Substitutions in a nanobody designed against a VapC family toxin

The target is a bacterial VapC family toxin from a type II toxin-antitoxin system.

Target sequence: MTSIVVDASVIVKWLFPHGGNEANTDKALRLFTEIEAERHAVRQPPHWLAEAAAVAVRIDPSTAREKIAAFFDLQFATLASVEVYSAACALSSELGHHLFDTLYHAVALADDCVLVTADERYYQKAKRFGAIVLLADFDTSQ

Starting nanobody (VHH), numbered sequentially along the chain: QVQLQESGGGLVQAGGSLRLSCAASGSISSNDGMGWYRQAPGKQREFVAISPAGTLDYAGSVKGRFTISRDNAKNTVYLQMNSLEPEDTAVYYCNVYRRLRDYWGQGTQVTVSA

Predicted complex (target, then binder):
């Protein structure tokens, strides 16, 4: 069982599975099923649920509260440490990328787990640092 | 602290094969980025292949010809190079990124003759 981090690019597919790329959405939903079956431990930066809430409210406020309550019930572990924030700052500075996005990768780096992302632009910028895989390439059979 | 030692370079005819090895001292997680870069004379170092977290990713110019693999028990990454072309001539460098630091080997020369 691999510990994973999922960023907003995957979380948005869980929130609104009928909007966008069907192949990536199918993989995101399969990953969610694997997480519910406890085949992956999930670790997140503390702001993850606030970010999910912001997306949910922006896209469909009438269902946002219900969706966020369901995500809260998943009880994902959160990590906040000087190592996480230091890595997030370094990634943000080196890549010229928004800190709230690099926090997800920083959790993966600090806690020796893997960020699963659907953000191809970030992946191409950050892949050499390790601890990152594209959702399209993530193998759930492990 | 990580130290890297490449081996397996040499002279080979076009169409031939070589296998590069890179042994790392110290503990390397399967989630650390390990990979290969190369530098031809007068050119910038360029990406060849990487295993960012157990998956595999390749530069377009080598996809289908080169295969990266890892043996985590031995802290070793390999690059199998098939169907070599003169344009593959370069010094090949092993790279590990761990705990916000880059580690590089000294490089191994690969020369592909026509």
């Amino acid at each position: 069982m691999t510990s994973i981090v999922v960023d907003a690019s995957v979380i948005v597919k869980w929130l609104f599975p009928h909007g966008g790329n069907e192949a990536n959405t199918d993989k995101a939903l399969r990953l969610f099923t694997e997480i519910e079956a406890e085949r992956h431990a999930v670790r997140q930066p503390p702001h993850w649920l606030a970010e999910a809430a912001a997306v949910a409210v922006r896209i469909d406020p009438s269902t946002a509260r219900e969706k966020i309550a369901a995500f809260f019930d998943l009880q994902f572990a959160t990590l906040a440490s000087v190592e996480v924030y230091s890595a997030a700052c370094a990634l943000s500075s080196e890549l010229g990328h928004h800190l709230f996005d690099t926090l997800y990768h920083a959790v993966a780096l600090a806690d020796d787990c893997v960020l699963v992302t659907a953000d191809e632009r970030y992946y191409q910028k950050a892949k050499r640092f390790g601890a990152i895989v594209l959702l399209a390439d993530f193998d759930t059979s492990q | 602290q990580v130290q890297l030692q490449e081996s397996g370079g040499g002279l080979v005819q076009a169409g031939g094969s070589l296998r590069l090895s890179c042994a790392a001292s110290g503990s390397i997680s399967s989630n650390d980025g390990m990979g290969w870069y190369r530098q031809a004379p007068g050119k910038q170092r360029e990406f060849v292949a990487i295993s960012p977290a157990g998956t595999l990713d390749y530069a377009g110019s080598v996809k289908g010809r080169f295969t990266i693999s890892r043996d985590n028990a031995k802290n070793t990454v390999y690059l199998q190079m098939n169907s070599l072309e003169p344009e593959d001539t370069a010094v090949y460098y092993c790279n590990v990124y761990r705990r916000l630091r880059d580690y590089w080997g000294q490089g191994t020369q690969v020369t592909v003759s026509a």

All structures and binding outcomes described here are computational estimates, and none has been measured experimentally.

(1) Gly33Arg, in CDR1 of the nanobody, scores far below the starting sequence. The glycine lies at the edge of contact with target residues Arg128, Phe129 and Gly130, and the variant cannot be placed on the target with confidence. A long, positively charged side chain probably lacks room here, and may also be repelled by the target's Lys127 and Arg128.

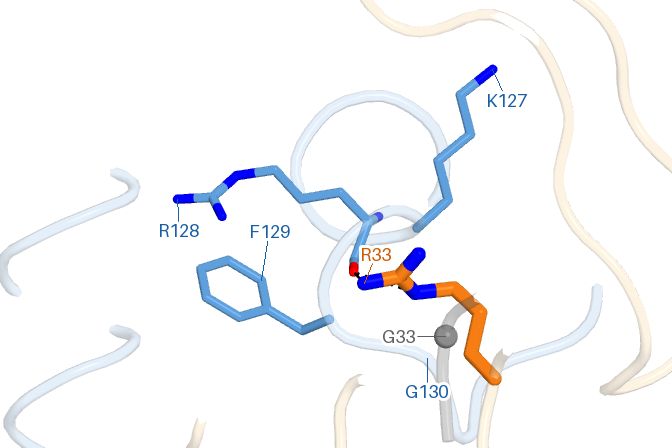
Gly33Arg, with the old residue in gray, the new side chain in orange and target residues Lys127, Arg128, Phe129 and Gly130 in blue. Only one of the repeated predictions is pictured each time, with dashes for its possible hydrogen bonds; the discussion ignores those that don't recur across predictions.

(2) Asn31Tyr, also in CDR1, is expected to reduce affinity greatly. The asparagine forms hydrogen bonds with both the side chain and backbone of target Asp112, rests against Cys113 and Ala131, and shares a main-chain hydrogen bond with Ala131. No reliable binding mode emerges with tyrosine, whose bulky ring is unlikely to reproduce this compact polar network.

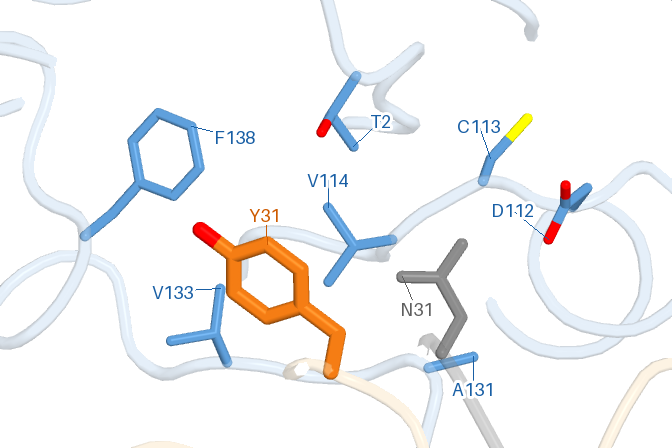
Asn31Tyr among target residues including Asp112, Cys113, Val114 and Ala131.

(3) With Thr55Leu in CDR2, the design falls far below the parent sequence. Threonine lies against target Val133, a hydrophobic neighbour that might seem to suit leucine, yet the modelled complex becomes uncertain. Either the longer side chain or the loss of the hydroxyl could be responsible.

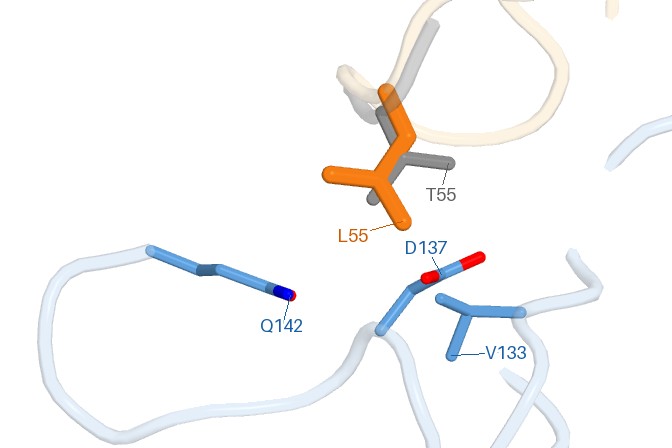
Thr55Leu beside target residues Val133, Asp137 and Gln142.

(4) The CDR2 substitution Pro52Trp brings a large reduction in predicted affinity. Proline contacts target Lys127, while its backbone forms a hydrogen bond with that of target Ala131. The variant has no dependable pose, plausibly because the indole is too large for a place where the two main chains meet, or because the loop needs proline's rigidity.

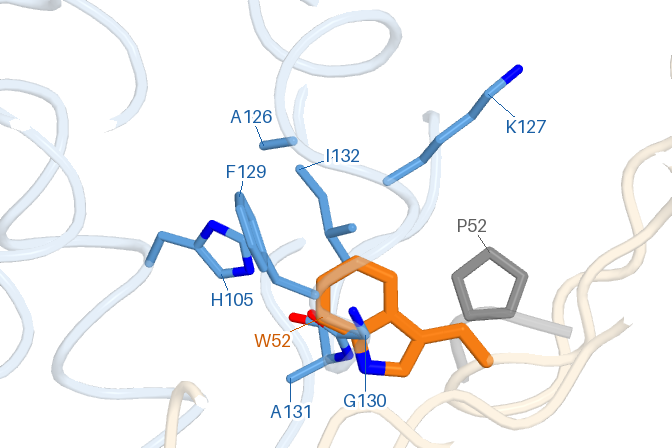
Pro52Trp superimposed on the parent pose, with target residues including Lys127, Phe129, Gly130 and Ala131.

(5) Asp57Phe, further along CDR2, scores far below the parent sequence. The aspartate accepts a hydrogen bond from target Tyr123 and lies against target Lys127, with which it forms a salt bridge. Phenylalanine can supply neither polar interaction, which may explain why no convincing complex is obtained.

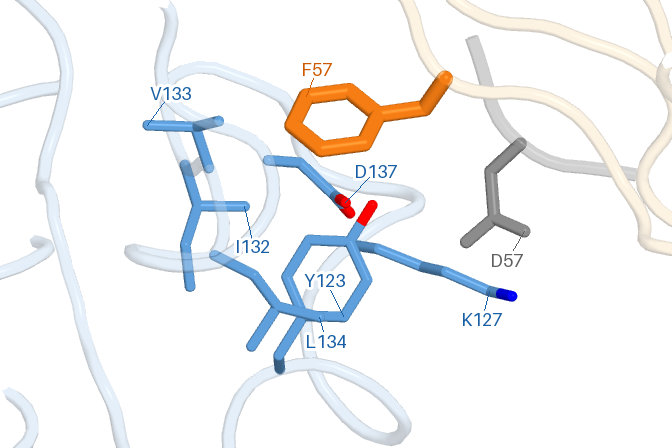
Asp57Phe with nearby target residues including Tyr123, Lys127 and Ile132.

(6) At the same position, Asp57Ile is expected to reduce affinity sharply. Isoleucine is smaller than phenylalanine but equally unable to pair with the target's Tyr123 hydroxyl or Lys127 charge, and the binding mode is again unresolved. The difficulty therefore seems to extend beyond aromatic bulk to the missing carboxylate.

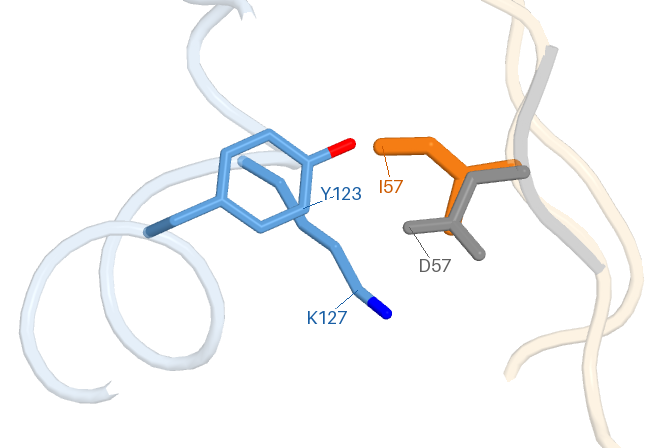
Asp57Ile overlaid on the parent pose, beside target Tyr123 and Lys127.

(7) In CDR3, Tyr97Arg scores below the parent sequence. Tyrosine sits against the ring of target Phe129, whereas the arginine variant gives no trustworthy placement. A positive charge is probably a poor match for this nonpolar contact, particularly with target Arg128 close by.

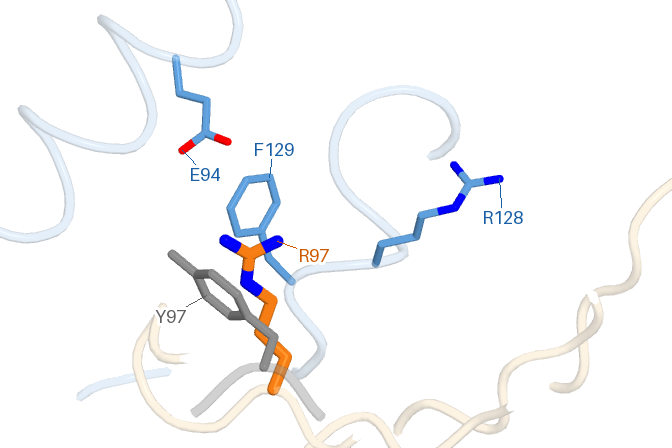
Tyr97Arg near target residues Glu94, Arg128 and Phe129.

(8) Gly33Ile, in CDR1, lowers predicted affinity by a wide margin. Glycine's glancing approach to target residues Arg128 to Gly130 gives way to an uncertain pose. Since uncharged isoleucine fares much as arginine does here, size is the likelier shared problem.

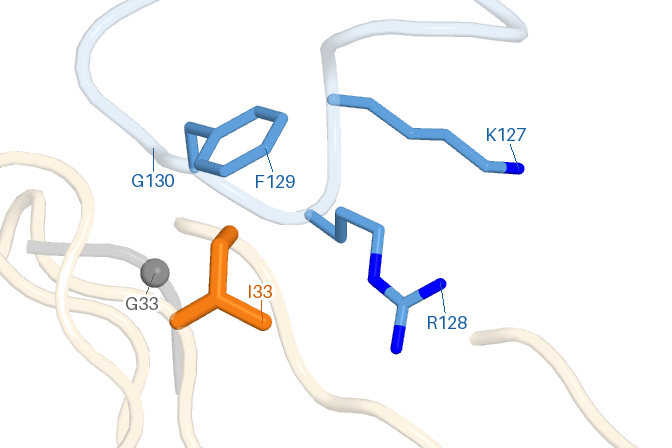
Gly33Ile facing the target segment from Lys127 to Gly130.

(9) Gly33Ala scores above the parent sequence and is carried forward. Alanine still only grazes target residues Arg128 to Gly130, and now Lys127 too, suggesting that a methyl group fits where larger side chains do not. Elsewhere, nanobody Arg98 gains a salt bridge with target Asp112, while nanobody Asp32 brings a like charge near it. The nanobody's Ser29 and Asn31 each lose a hydrogen bond to Asp112, Ser29 resting against it instead, and its Phe47 loses contact with Lys127. These mixed changes offer no single explanation for the gain.

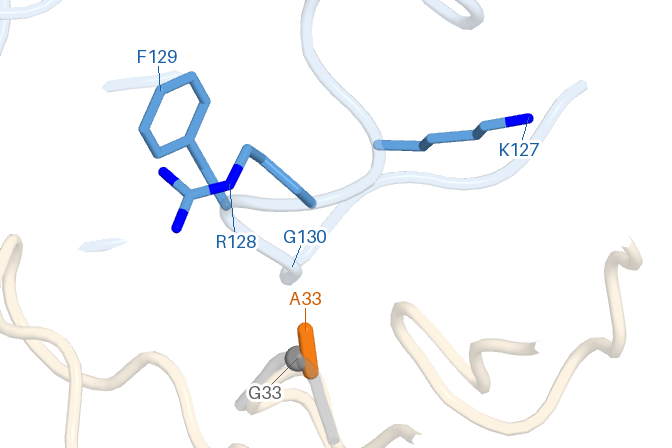
Gly33Ala alongside target residues Lys127, Arg128, Phe129 and Gly130.

(10) Added to Gly33Ala, the CDR3 substitution Arg98Val is expected to enhance affinity, and it joins the parent sequence. The salt bridge with target Asp112 disappears, and valine makes no persistent contact of its own. However, nanobody Ser29 recovers its hydrogen bond to Asp112, Asn31 meets target Val114, and Ala33 settles against target Arg128, although Pro52 loses its contacts with target Lys127 and Ala131. The benefit may be indirect, with removal of the arginine allowing CDR1 to seat more closely.

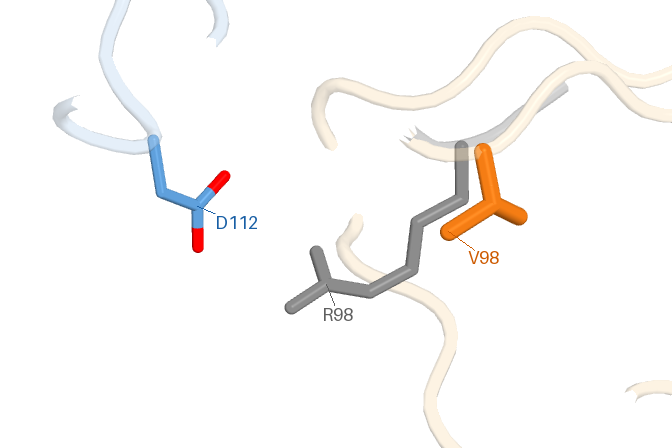
Arg98Val shown with target Asp112.

(11) Thr55Asn, in CDR2, scores below the new parent sequence. In this background threonine forms a hydrogen bond with target Asp137; asparagine keeps that bond and adds packing against the same residue. The contacts thus do not account for the decline, and threonine is retained.

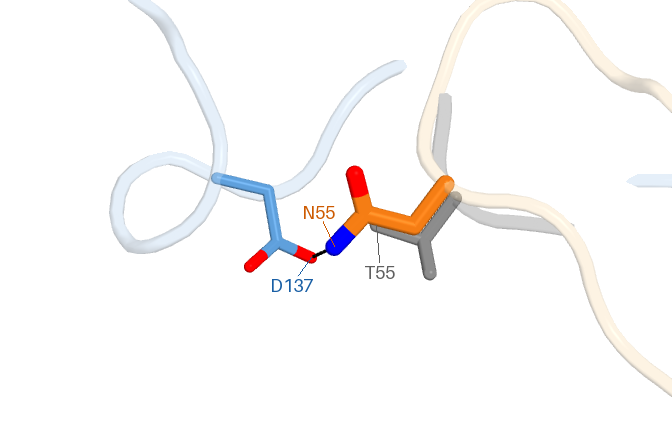
Thr55Asn next to target Asp137.

(12) For Ser29Val in CDR1, a large loss of affinity is predicted. Serine forms a hydrogen bond with target Asp112, and without it the nanobody has no well-defined position on the target. Valine has no hydroxyl to offer and would presumably press a branched hydrocarbon against the carboxylate.

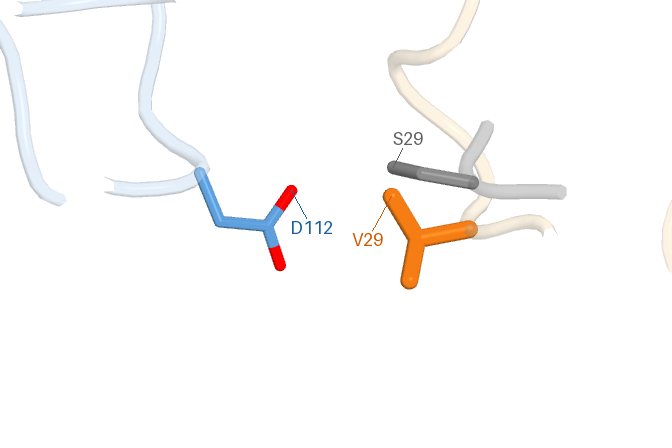
Ser29Val in the vicinity of target Asp112.

(13) The Asn31Leu variant scores far below the parent sequence. Asparagine provides hydrogen bonds to target Asp112 and Ala131 and touches Cys113 and Val114, while leucine yields no credible complex. Because leucine is close to asparagine in size, this result and that of Asn31Tyr together point to a need for the polar amide.

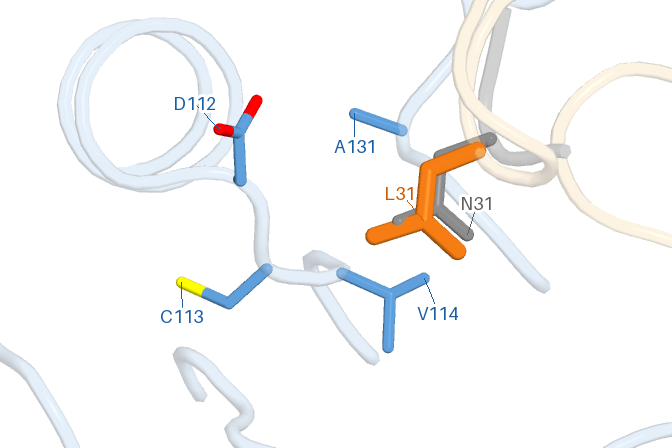
Asn31Leu with target residues Asp112, Cys113, Val114 and Ala131.

(14) Asp57Thr is expected to reduce affinity severely. In the parent sequence the aspartate still contacts target Lys127 and pairs with its charge; with threonine, the placement of the nanobody is doubtful. A small polar residue therefore fails as the two hydrophobic ones do, implying that the negative charge itself matters.

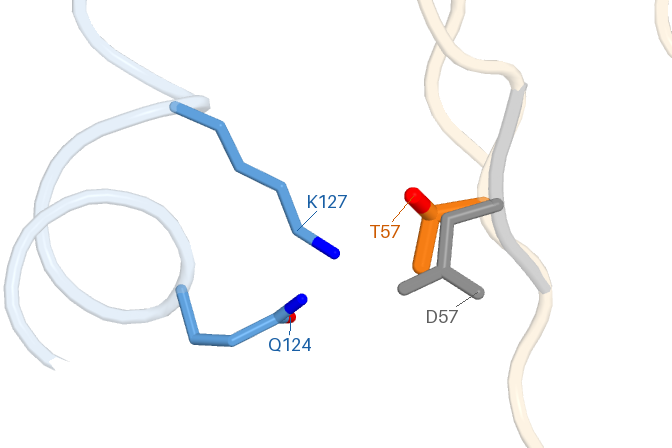
Asp57Thr laid over the parent pose, near target Gln124 and Lys127.

(15) Tyr97Val, in CDR3, scores above the parent sequence and is kept. Valine preserves the contact with target Phe129, so an aromatic ring is not required. The nanobody's Phe47, Ile50 and Pro52 all gain packing against target Lys127, while Ala33 loses its packing with target Arg128 and Thr55 its hydrogen bond to target Asp137. A compact nonpolar residue may satisfy Phe129, as arginine apparently cannot, while letting the framework and CDR2 close around Lys127.

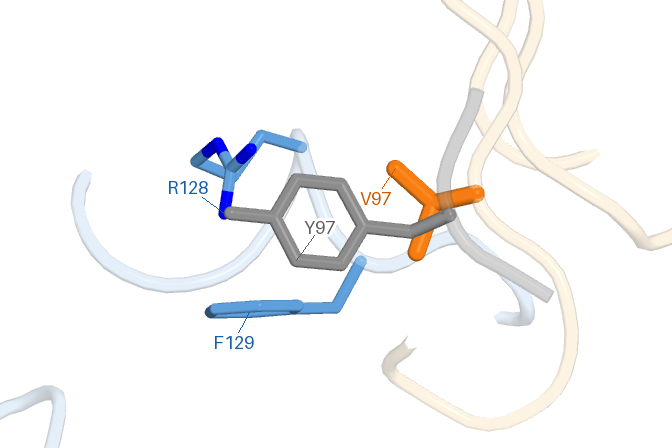
Tyr97Val beside target Arg128 and Phe129.

(16) Arg101Gln, also in CDR3, leaves predicted affinity essentially unchanged and is not adopted. Neither arginine nor glutamine makes a lasting contact with the target, consistent with a position that contributes little to the interface.

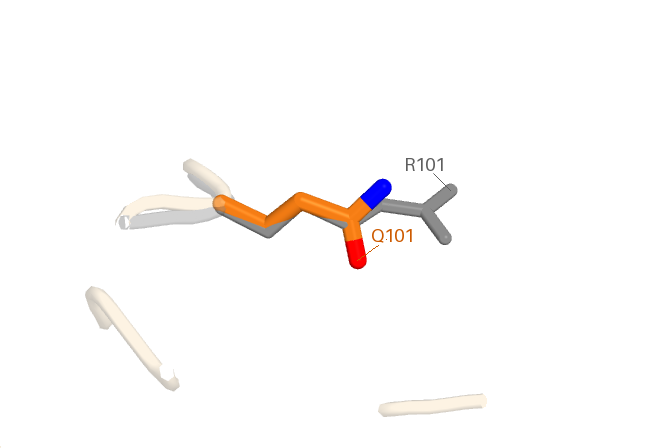
Arg101Gln, with no target residue near enough to be drawn.

The best design overall is Gly33Ala/Tyr97Val/Arg98Val, which scores far above the starting sequence and has an interface predicted with moderate confidence.

Final sequence: QVQLQESGGGLVQAGGSLRLSCAASGSISSNDAMGWYRQAPGKQREFVAISPAGTLDYAGSVKGRFTISRDNAKNTVYLQMNSLEPEDTAVYYCNVVVRLRDYWGQGTQVTVSA

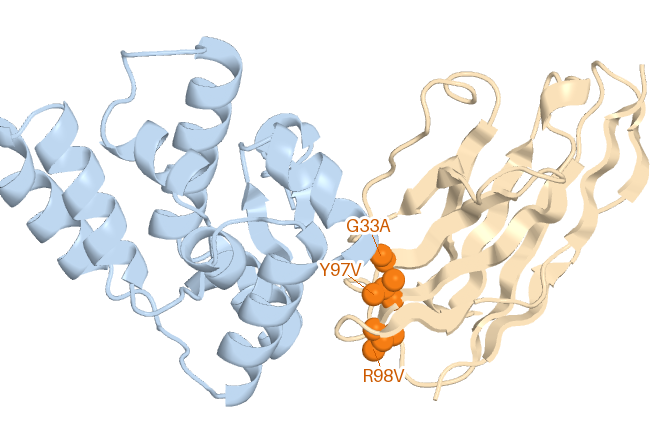
The final complex, with the target in pale blue, the nanobody in pale orange and the side chains that differ from the start as orange spheres.

The predictions favor a binder that preserves two polar anchors. Target Asp112 is best met by small hydrogen-bond donors, the nanobody's Ser29 and Asn31. Target Lys127 and Tyr123 call for a carboxylate, supplied by nanobody Asp57, with Phe47, Ile50 and Pro52 packed around the lysine. The backbones of Asn31 and Pro52 also bond to that of target Ala131. Further contacts come from nanobody positions that are never varied: Ala53 lies against target Val114 and Ala131, Asp102 forms a salt bridge with target Arg128, and Leu100 occupies a hydrophobic patch formed by the target's Ala87, Leu91, Leu109 and Phe129.

Around these anchors, the models prefer small nonpolar side chains on the nanobody: alanine at position 33, valine at 97 against target Phe129, and valine at 98, even at the cost of a salt bridge. Threonine is preferred to leucine or asparagine at 55, while 101 accepts either arginine or glutamine. The changes to avoid, on these predictions, are bulk at 33 or 52, arginine at 97, hydrophobic or aromatic replacements for the donors at 29 and 31, and loss of the negative charge at 57.